The target is a segment of the leucine-rich repeat protein SHOC-2: MSFVPKEIQLLTNLMALYLDTNDLGEIPPEIGTLKNLRRLTLSNNSLQFLPAELAKLQNLQSLHLANNGFSTFPVVICQLLNLTFLDVSDNRIETIPPTIKQLRKLQTLLMMLNCIKVLPEEFCCLTKLSCLWLGNNELQELPVEFGNLIMLDWGYNYCSYNLEGNPLQRPPIEVCSGGPKDIKEYFSSFY

The starting design is a 64-residue minibinder: MSKFTVIKDTEDGRYFIYLNEEAARRGAPLISVSPDGELVVFSQDASDEEYAEALRLAAELLSQ

Structure prediction before any mutation:
């Protein structure tokens, strides 16, 4: 399926919609009528943009956008205030908007294999993050308040390895492996 | 009008909508939908109108 028919709106009680691997170039505005939707999967398509009507999905908890053609973070995602899971890995995203701070419930953020050069300071407002994959981006530094993300698993379980493949200088990757306390101490030595 | 083949899973009540009987024998559905609100769209060699008709049928099946 290369285009989602508007008839998707007839299924008004959908809780989960799986559209992975359908060669989609766009999502129709009628997606916004699926107000009960909690999970939407769009991985392995050819998306570059999302419709503004996605913001109507106020019950959405899980959004999967891996392996698409996004070069800009879709800012409409930041209006999905109940989102707990976001995967935008394997795109060409260069920047994260300051409005990311609105995703106060976000627990898992997967952004591996993008072109991200910097995280905004507002990123540090995501204090419920327990899983963050930033591997294979272009980050040279982290925001000075990054150590405030104390719920991240910085051990060997997952999150510490997901900073690998970045040209990190401030802090060096070795400091990041020490966890939020070591990162906070690093930045405190300069300010 | 397409003559879809519909198979209902007796365990969870999920409908599988196939373009025809030959597609059903291949295990190649256009869509599947569950009564608890899960829809899967499969990439098949079918027209946009055939998918639109399949979605209309899914809505009818769930409205029982």
């Amino acid at each position: 399926m290369s285009f989602v028919p508007k008839e998707i709106q007839l299924l008004t009680n959908l809780m989960a919609l799986y559209l992975d691997t359908n060669d989609l170039g766009e999502i129709p505005p009628e997606i916004g009528t699926l107000k009960n939707l909690r999970r939407l999967t769009l991985s392995n398509n050819s998306l570059q943009f999302l419709p503004a009507e996605l913001a109507k999905l106020q019950n959405l908890q899980s959004l999967h956008l891996a392996n698409n053609g996004f070069s800009t973070f879709p800012v409409v995602i930041c209006q999905l205030l109940n989102l707990t899971f976001l995967d935008v890995s394997d795109n060409r995203i260069e920047t994260i908007p300051p409005t990311i701070k609105q995703l106060r419930k976000l627990q898992t953020l997967l952004m591996m294999l993008n072109c991200i050069k910097v995280l905004p300071e507002e990123f540090c407002c995501l204090t419920k993050l327990s899983c963050l994959w930033l591997g294979n981006n272009e980050l040279q530094e982290l925001p000075v308040e990054f150590g405030n993300l104390i719920m991240l698993d910085w051990g060997y379980n997952y999150c510490s390895y997901n900073l690998e493949g970045n040209p990190l200088q401030r802090p060096p990757i070795e400091v990041c492996s020490g966890g939020p306390k070591d990162i906070k101490e690093y930045f405190s030595s300069f300010y | 009008m397409s003559k879809f083949t519909v198979i209902k899973d007796t365990e969870d009540g999920r409908y599988f909508i196939y373009l025809n009987e030959e597609a059903a024998r291949r295990g190649a559905p256009l869509i599947s939908v569950s009564p608890d609100g899960e829809l899967v769209v499969f990439s098949q060699d079918a027209s946009d109108e055939e998918y639109a008709e399949a979605l209309r049928l899914a809505a009818e099946l769930l409205s029982q």

The site lies at the N-terminal end of the target segment. Binder strand 4 pairs through backbone hydrogen bonds with the target strand A16 to Y18, while binder helix 2 rests against target F3, P5, E7, I8 and L10. All structures and effects described here come from a predictive model, not from measurement, and real binding may differ. Each variant is compared with the parent sequence, meaning the best design up to that point.

## Variant 1: Y51Q and L55Y

On binder helix 2, Y51 touches target M1, and L55 lies against target P5, E7 and I8. The variant carrying Y51Q and L55Y is predicted to be a weaker binder than the parent sequence and is set aside. Q51 touches P5 instead of M1, and Y55 adds target V4. Binder V41 also loses M1, so poorer packing around that methionine may outweigh new contacts elsewhere, though the two replacements cannot be judged separately.

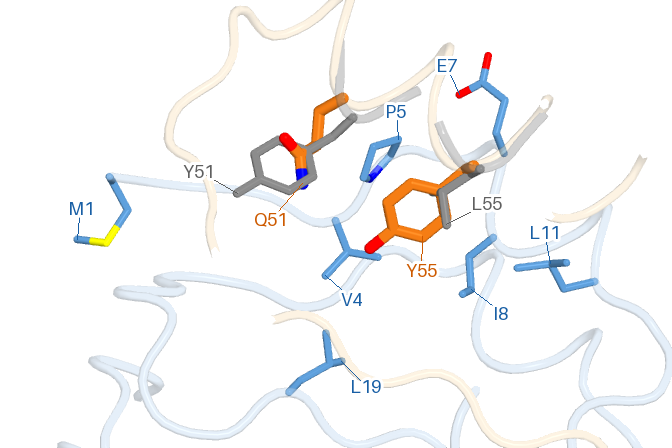
Y51Q and L55Y near target M1, P5, E7 and I8, with old side chains gray, new ones orange and target residues blue. The close-ups each come from a single predicted structure, whose polar contacts are dashed; the text follows the consensus of the predictions, so the two can differ.

## Variant 2: E38I and L39T

On binder strand 4, E38 touches target A16 and Y18, while L39 sits among target L11, L14 and L17. With E38I and L39T, the modelled hold on the target is far looser, and the pair is dropped. No reliable bound arrangement emerges. A short, polar threonine may serve the leucine cluster poorly, but E38I could also contribute.

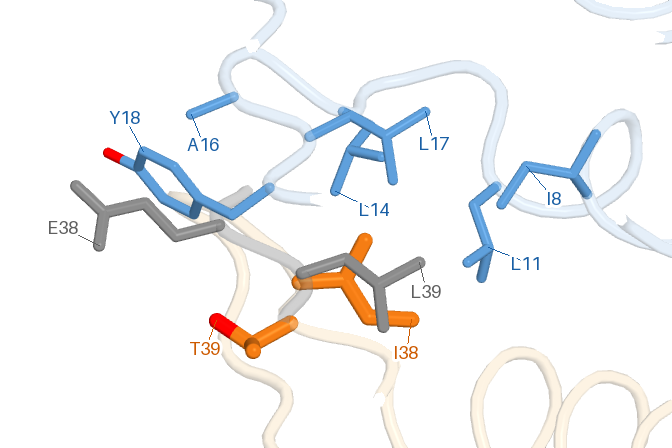
E38I and L39T beside target L11, L14, A16, L17 and Y18.

## Variant 3: L39M and V41I

Binder L39 faces the leucine cluster, and V41, on the same side of the strand, touches target M1 and L19. Together, L39M and V41I make for a better predicted binder, and both enter the parent sequence. M39 keeps the leucine contacts, I41 additionally reaches target L17, and binder A59 gains target L11. The pair probably fills this hydrophobic surface more completely while preserving the strand pairing.

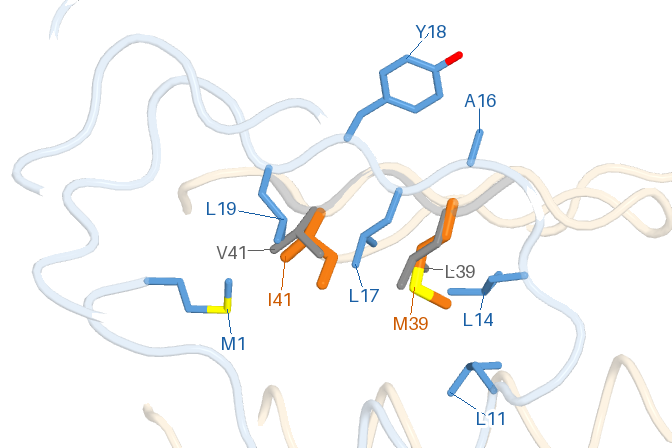
L39M and V41I with target M1, L11, L14, L17 and L19.

## Variant 4: E38D

Binder E38 now rests on target A16, and E38D shortens it while keeping its charge. This variant is expected to bind more weakly than the parent sequence, so E38 stays. D38 touches target Y18 instead of A16. Aspartate's lower preference for strands may explain the loss.

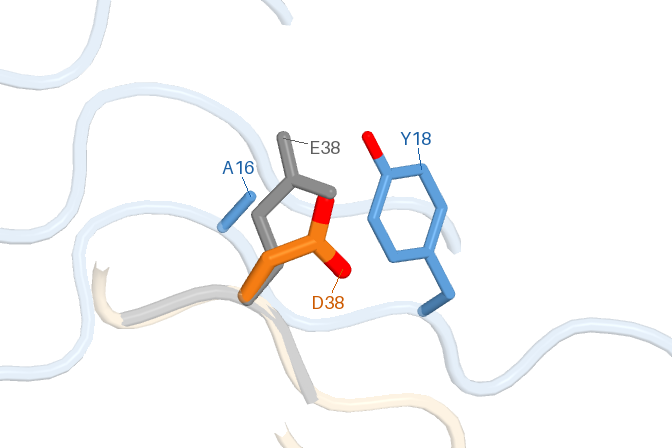
E38D beside target A16 and Y18.

## Variant 5: L55H

L55H puts a polar ring where the binder's leucine meets target P5, E7 and I8. Judged against the parent sequence, the computed hold is far looser, and L55 is retained. The model cannot place this variant with confidence. Histidine plausibly suits this largely nonpolar patch less well than an aliphatic side chain does.

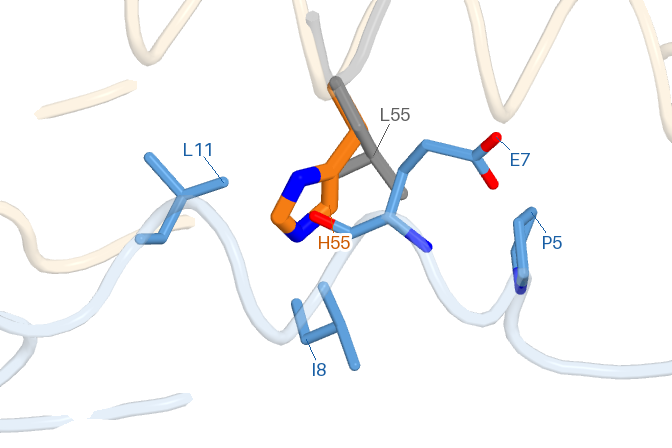
L55H laid onto the parent's pose, near target P5, E7, I8 and L11.

## Variant 6: D48R

Binder D48, on helix 2, touches target F3, and D48R reverses its charge. The replacement makes for a better binder in the prediction and is carried forward. R48 still touches F3, while binder S43 gains a hydrogen bond to the backbone of target M1. A larger, non-acidic side chain may help this end of the interface settle.

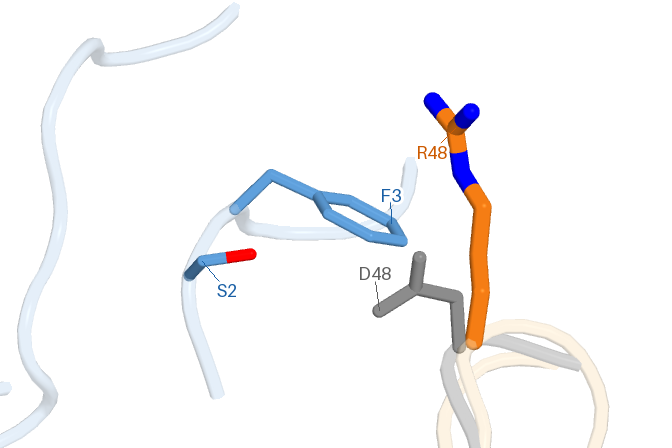
D48R next to target S2 and F3.

## Variant 7: I7E

I7E adds a charge on binder strand 1, where the isoleucine makes no lasting contact with the target. The variant is predicted to be a stronger binder and becomes the parent sequence. The new glutamate has no consistent target partner either, so the contacts do not explain the gain.

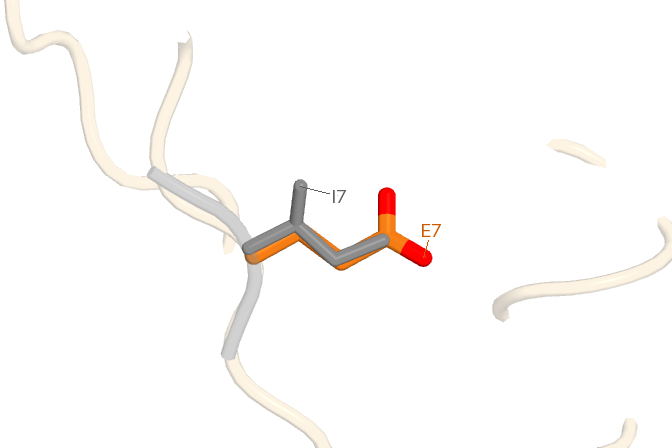
I7E on the binder, with no target residue close enough to be drawn.

## Variant 8: R48Y

R48Y exchanges the binder arginine resting on target F3 for an aromatic residue. The modelled hold is neither clearly firmer nor looser, so R48 remains. Y48 keeps F3, adds target P5 and donates a hydrogen bond to the backbone of target K6. Either large side chain seems acceptable here, and extra contacts need not bring an advantage.

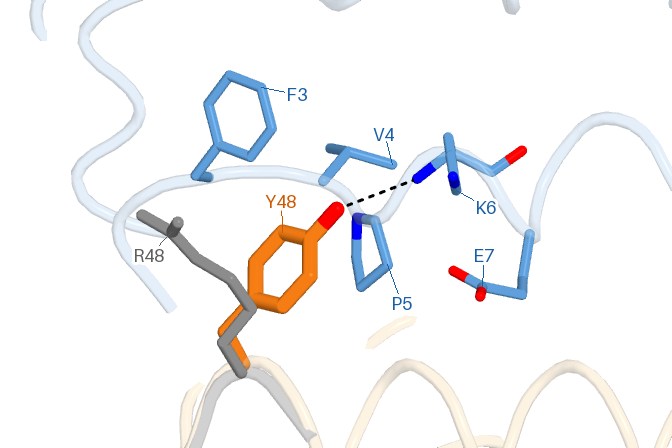
R48Y near target F3, P5 and K6.

## Variant 9: A52L

Binder A52 sits against target P5 and E7, and A52L enlarges it. This makes for a far worse predicted binder, and the alanine stays. L52 touches only E7, while binder I41, Y51 and L55 lose target L17, P5 and I8, respectively. The added bulk probably pushes the helix away from the target.

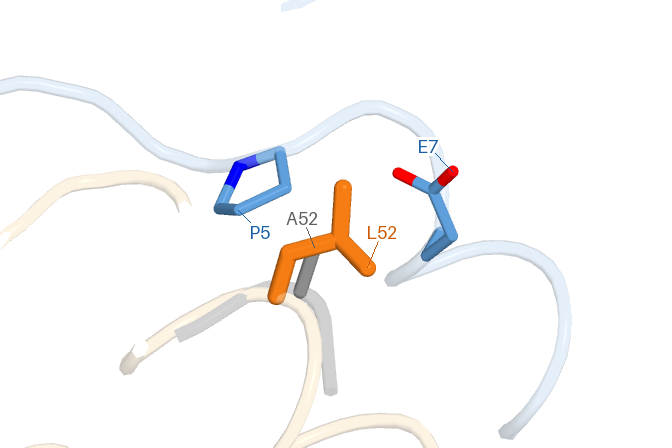
A52L facing target P5 and E7.

## Variant 10: M39T and F42Y

Binder M39 lies among target L11, L14 and L17, whereas F42 only grazes target N22. The variant with M39T and F42Y is computed to bind more weakly and is not kept. Both new residues retain the old partners, but binder A59 loses target L11. Threonine may underfill the cluster, although neither variant containing it tests it alone.

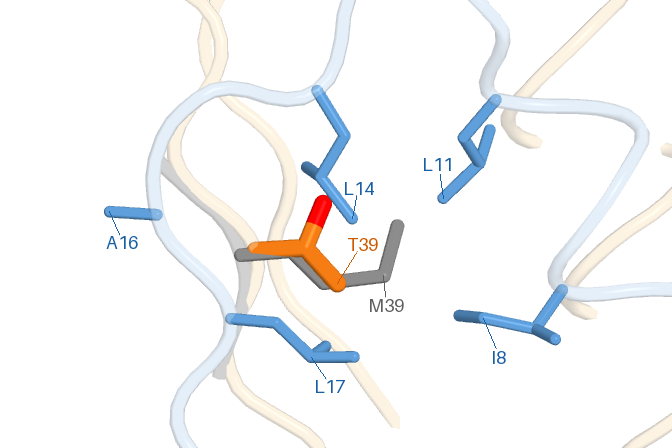
M39T among target L11, L14 and L17.

## Variant 11: V33N

V33N alters binder strand 3, where the valine just brushes target L14. The expected hold is looser than that of the parent sequence, which keeps V33. N33 makes the same marginal contact, so the cause may lie within the binder, since valine generally supports a sheet better than asparagine.

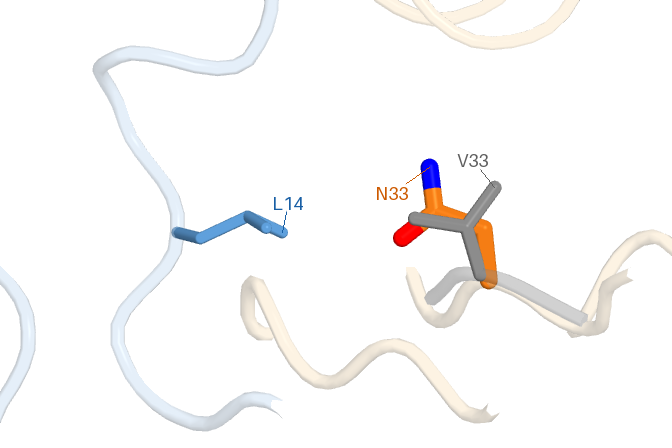
V33N near target L14.

## Variant 12: D36Q and V40W

Binder loop residue D36 scarcely reaches target M15, and V40 rests on target Y18. Combining D36Q and V40W leaves predicted binding about unchanged, and neither is adopted. Q36 and W40 keep the same partners, suggesting that the large indole finds little more to cover.

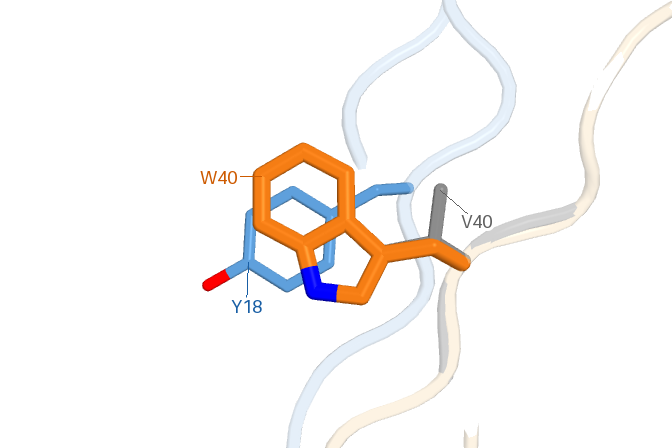
V40W beside target Y18.

## Variant 13: A52Y

A52Y places an aromatic ring where the binder's alanine meets target P5 and E7. This variant is modelled as a far weaker binder and is discarded. Y52 keeps only E7, and binder Y51, L55 and R56 lose target P5, I8 and L10, respectively. As with leucine, the spreading losses suggest too little room for a large side chain.

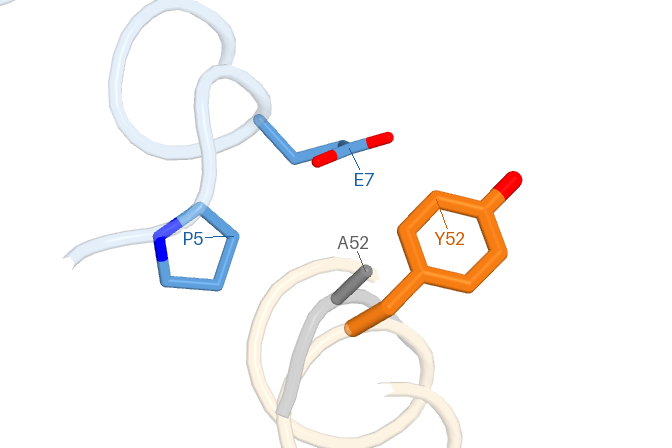
A52Y facing target P5 and E7.

## Variant 14: E38P

E38P introduces proline into the binder's pairing strand, where the glutamate touches target A16. The predicted hold is looser, and the parent sequence stands. P38 touches both A16 and target Y18, but binder G37 loses its backbone hydrogen bonds to target M15 and A16. Proline's constrained backbone probably distorts the start of the pairing.

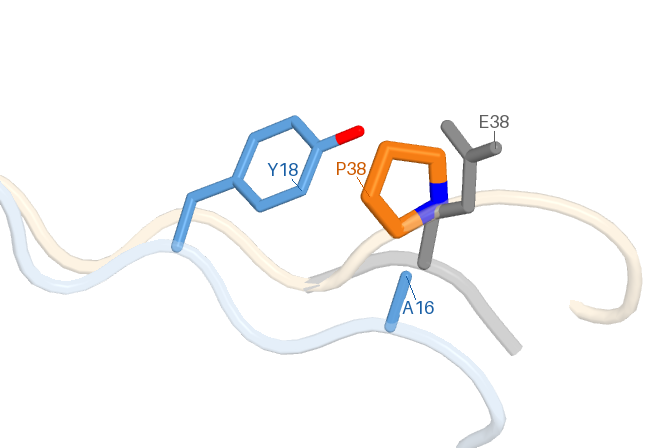
E38P beside target A16 and Y18.

## Variant 15: M39Y

M39Y replaces the flexible binder methionine lying against target L11, L14 and L17. In the model this makes for a far worse binder, so M39 is retained. No trustworthy placement on the target is found. Tyrosine may be too bulky and rigid for the cluster, and its hydroxyl costly to bury.

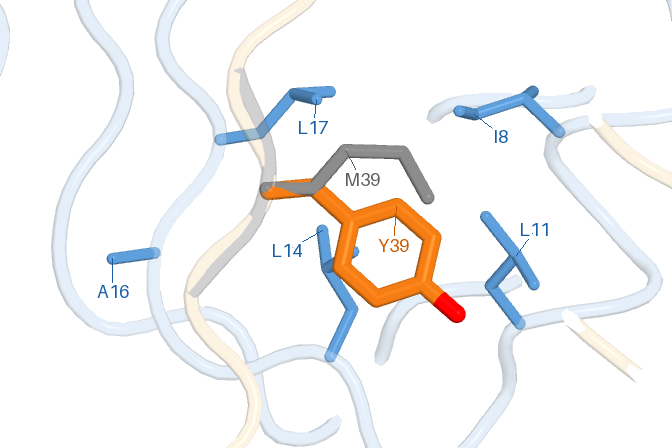
M39Y with target I8, L11, L14 and L17.

## What this target wants

The best design overall carries I7E, L39M, V41I and D48R: MSKFTVEKDTEDGRYFIYLNEEAARRGAPLISVSPDGEMVIFSQDASREEYAEALRLAAELLSQ

It is predicted to bind far better than the starting design, and its interface is modelled with confidence.

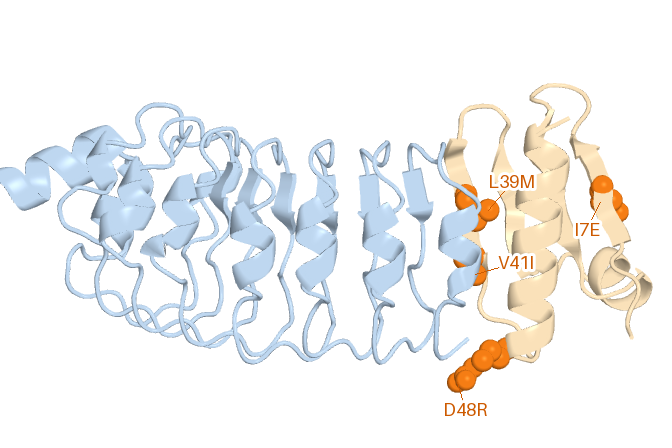
The final complex, with the target pale blue, the binder pale orange and the I7E, L39M, V41I and D48R side chains as orange spheres.

The predictions favor an intact strand pairing, with the backbones of binder G37, M39 and I41 bonded to target M15, A16 and Y18, and binder S43 securing target M1 and N22. Hydrophobic side chains at binder positions 39 and 41 cover the target's leucines, with methionine and isoleucine the best pair tried. Glutamate is preferred to aspartate or proline at 38, and valine to asparagine at 33. At 39, tyrosine is best avoided, and probably threonine too.

On binder helix 2, the predictions favor arginine or tyrosine at 48 against target F3, a small alanine at 52, and leucine at 55 against target P5, I8 and L11. Binder Y51 and A59 extend this packing, and R56 forms a salt bridge with target E7. Away from the interface, glutamate at binder position 7 helps for reasons that remain unclear. The main things to avoid on the helix are bulk at 52 and histidine at 55.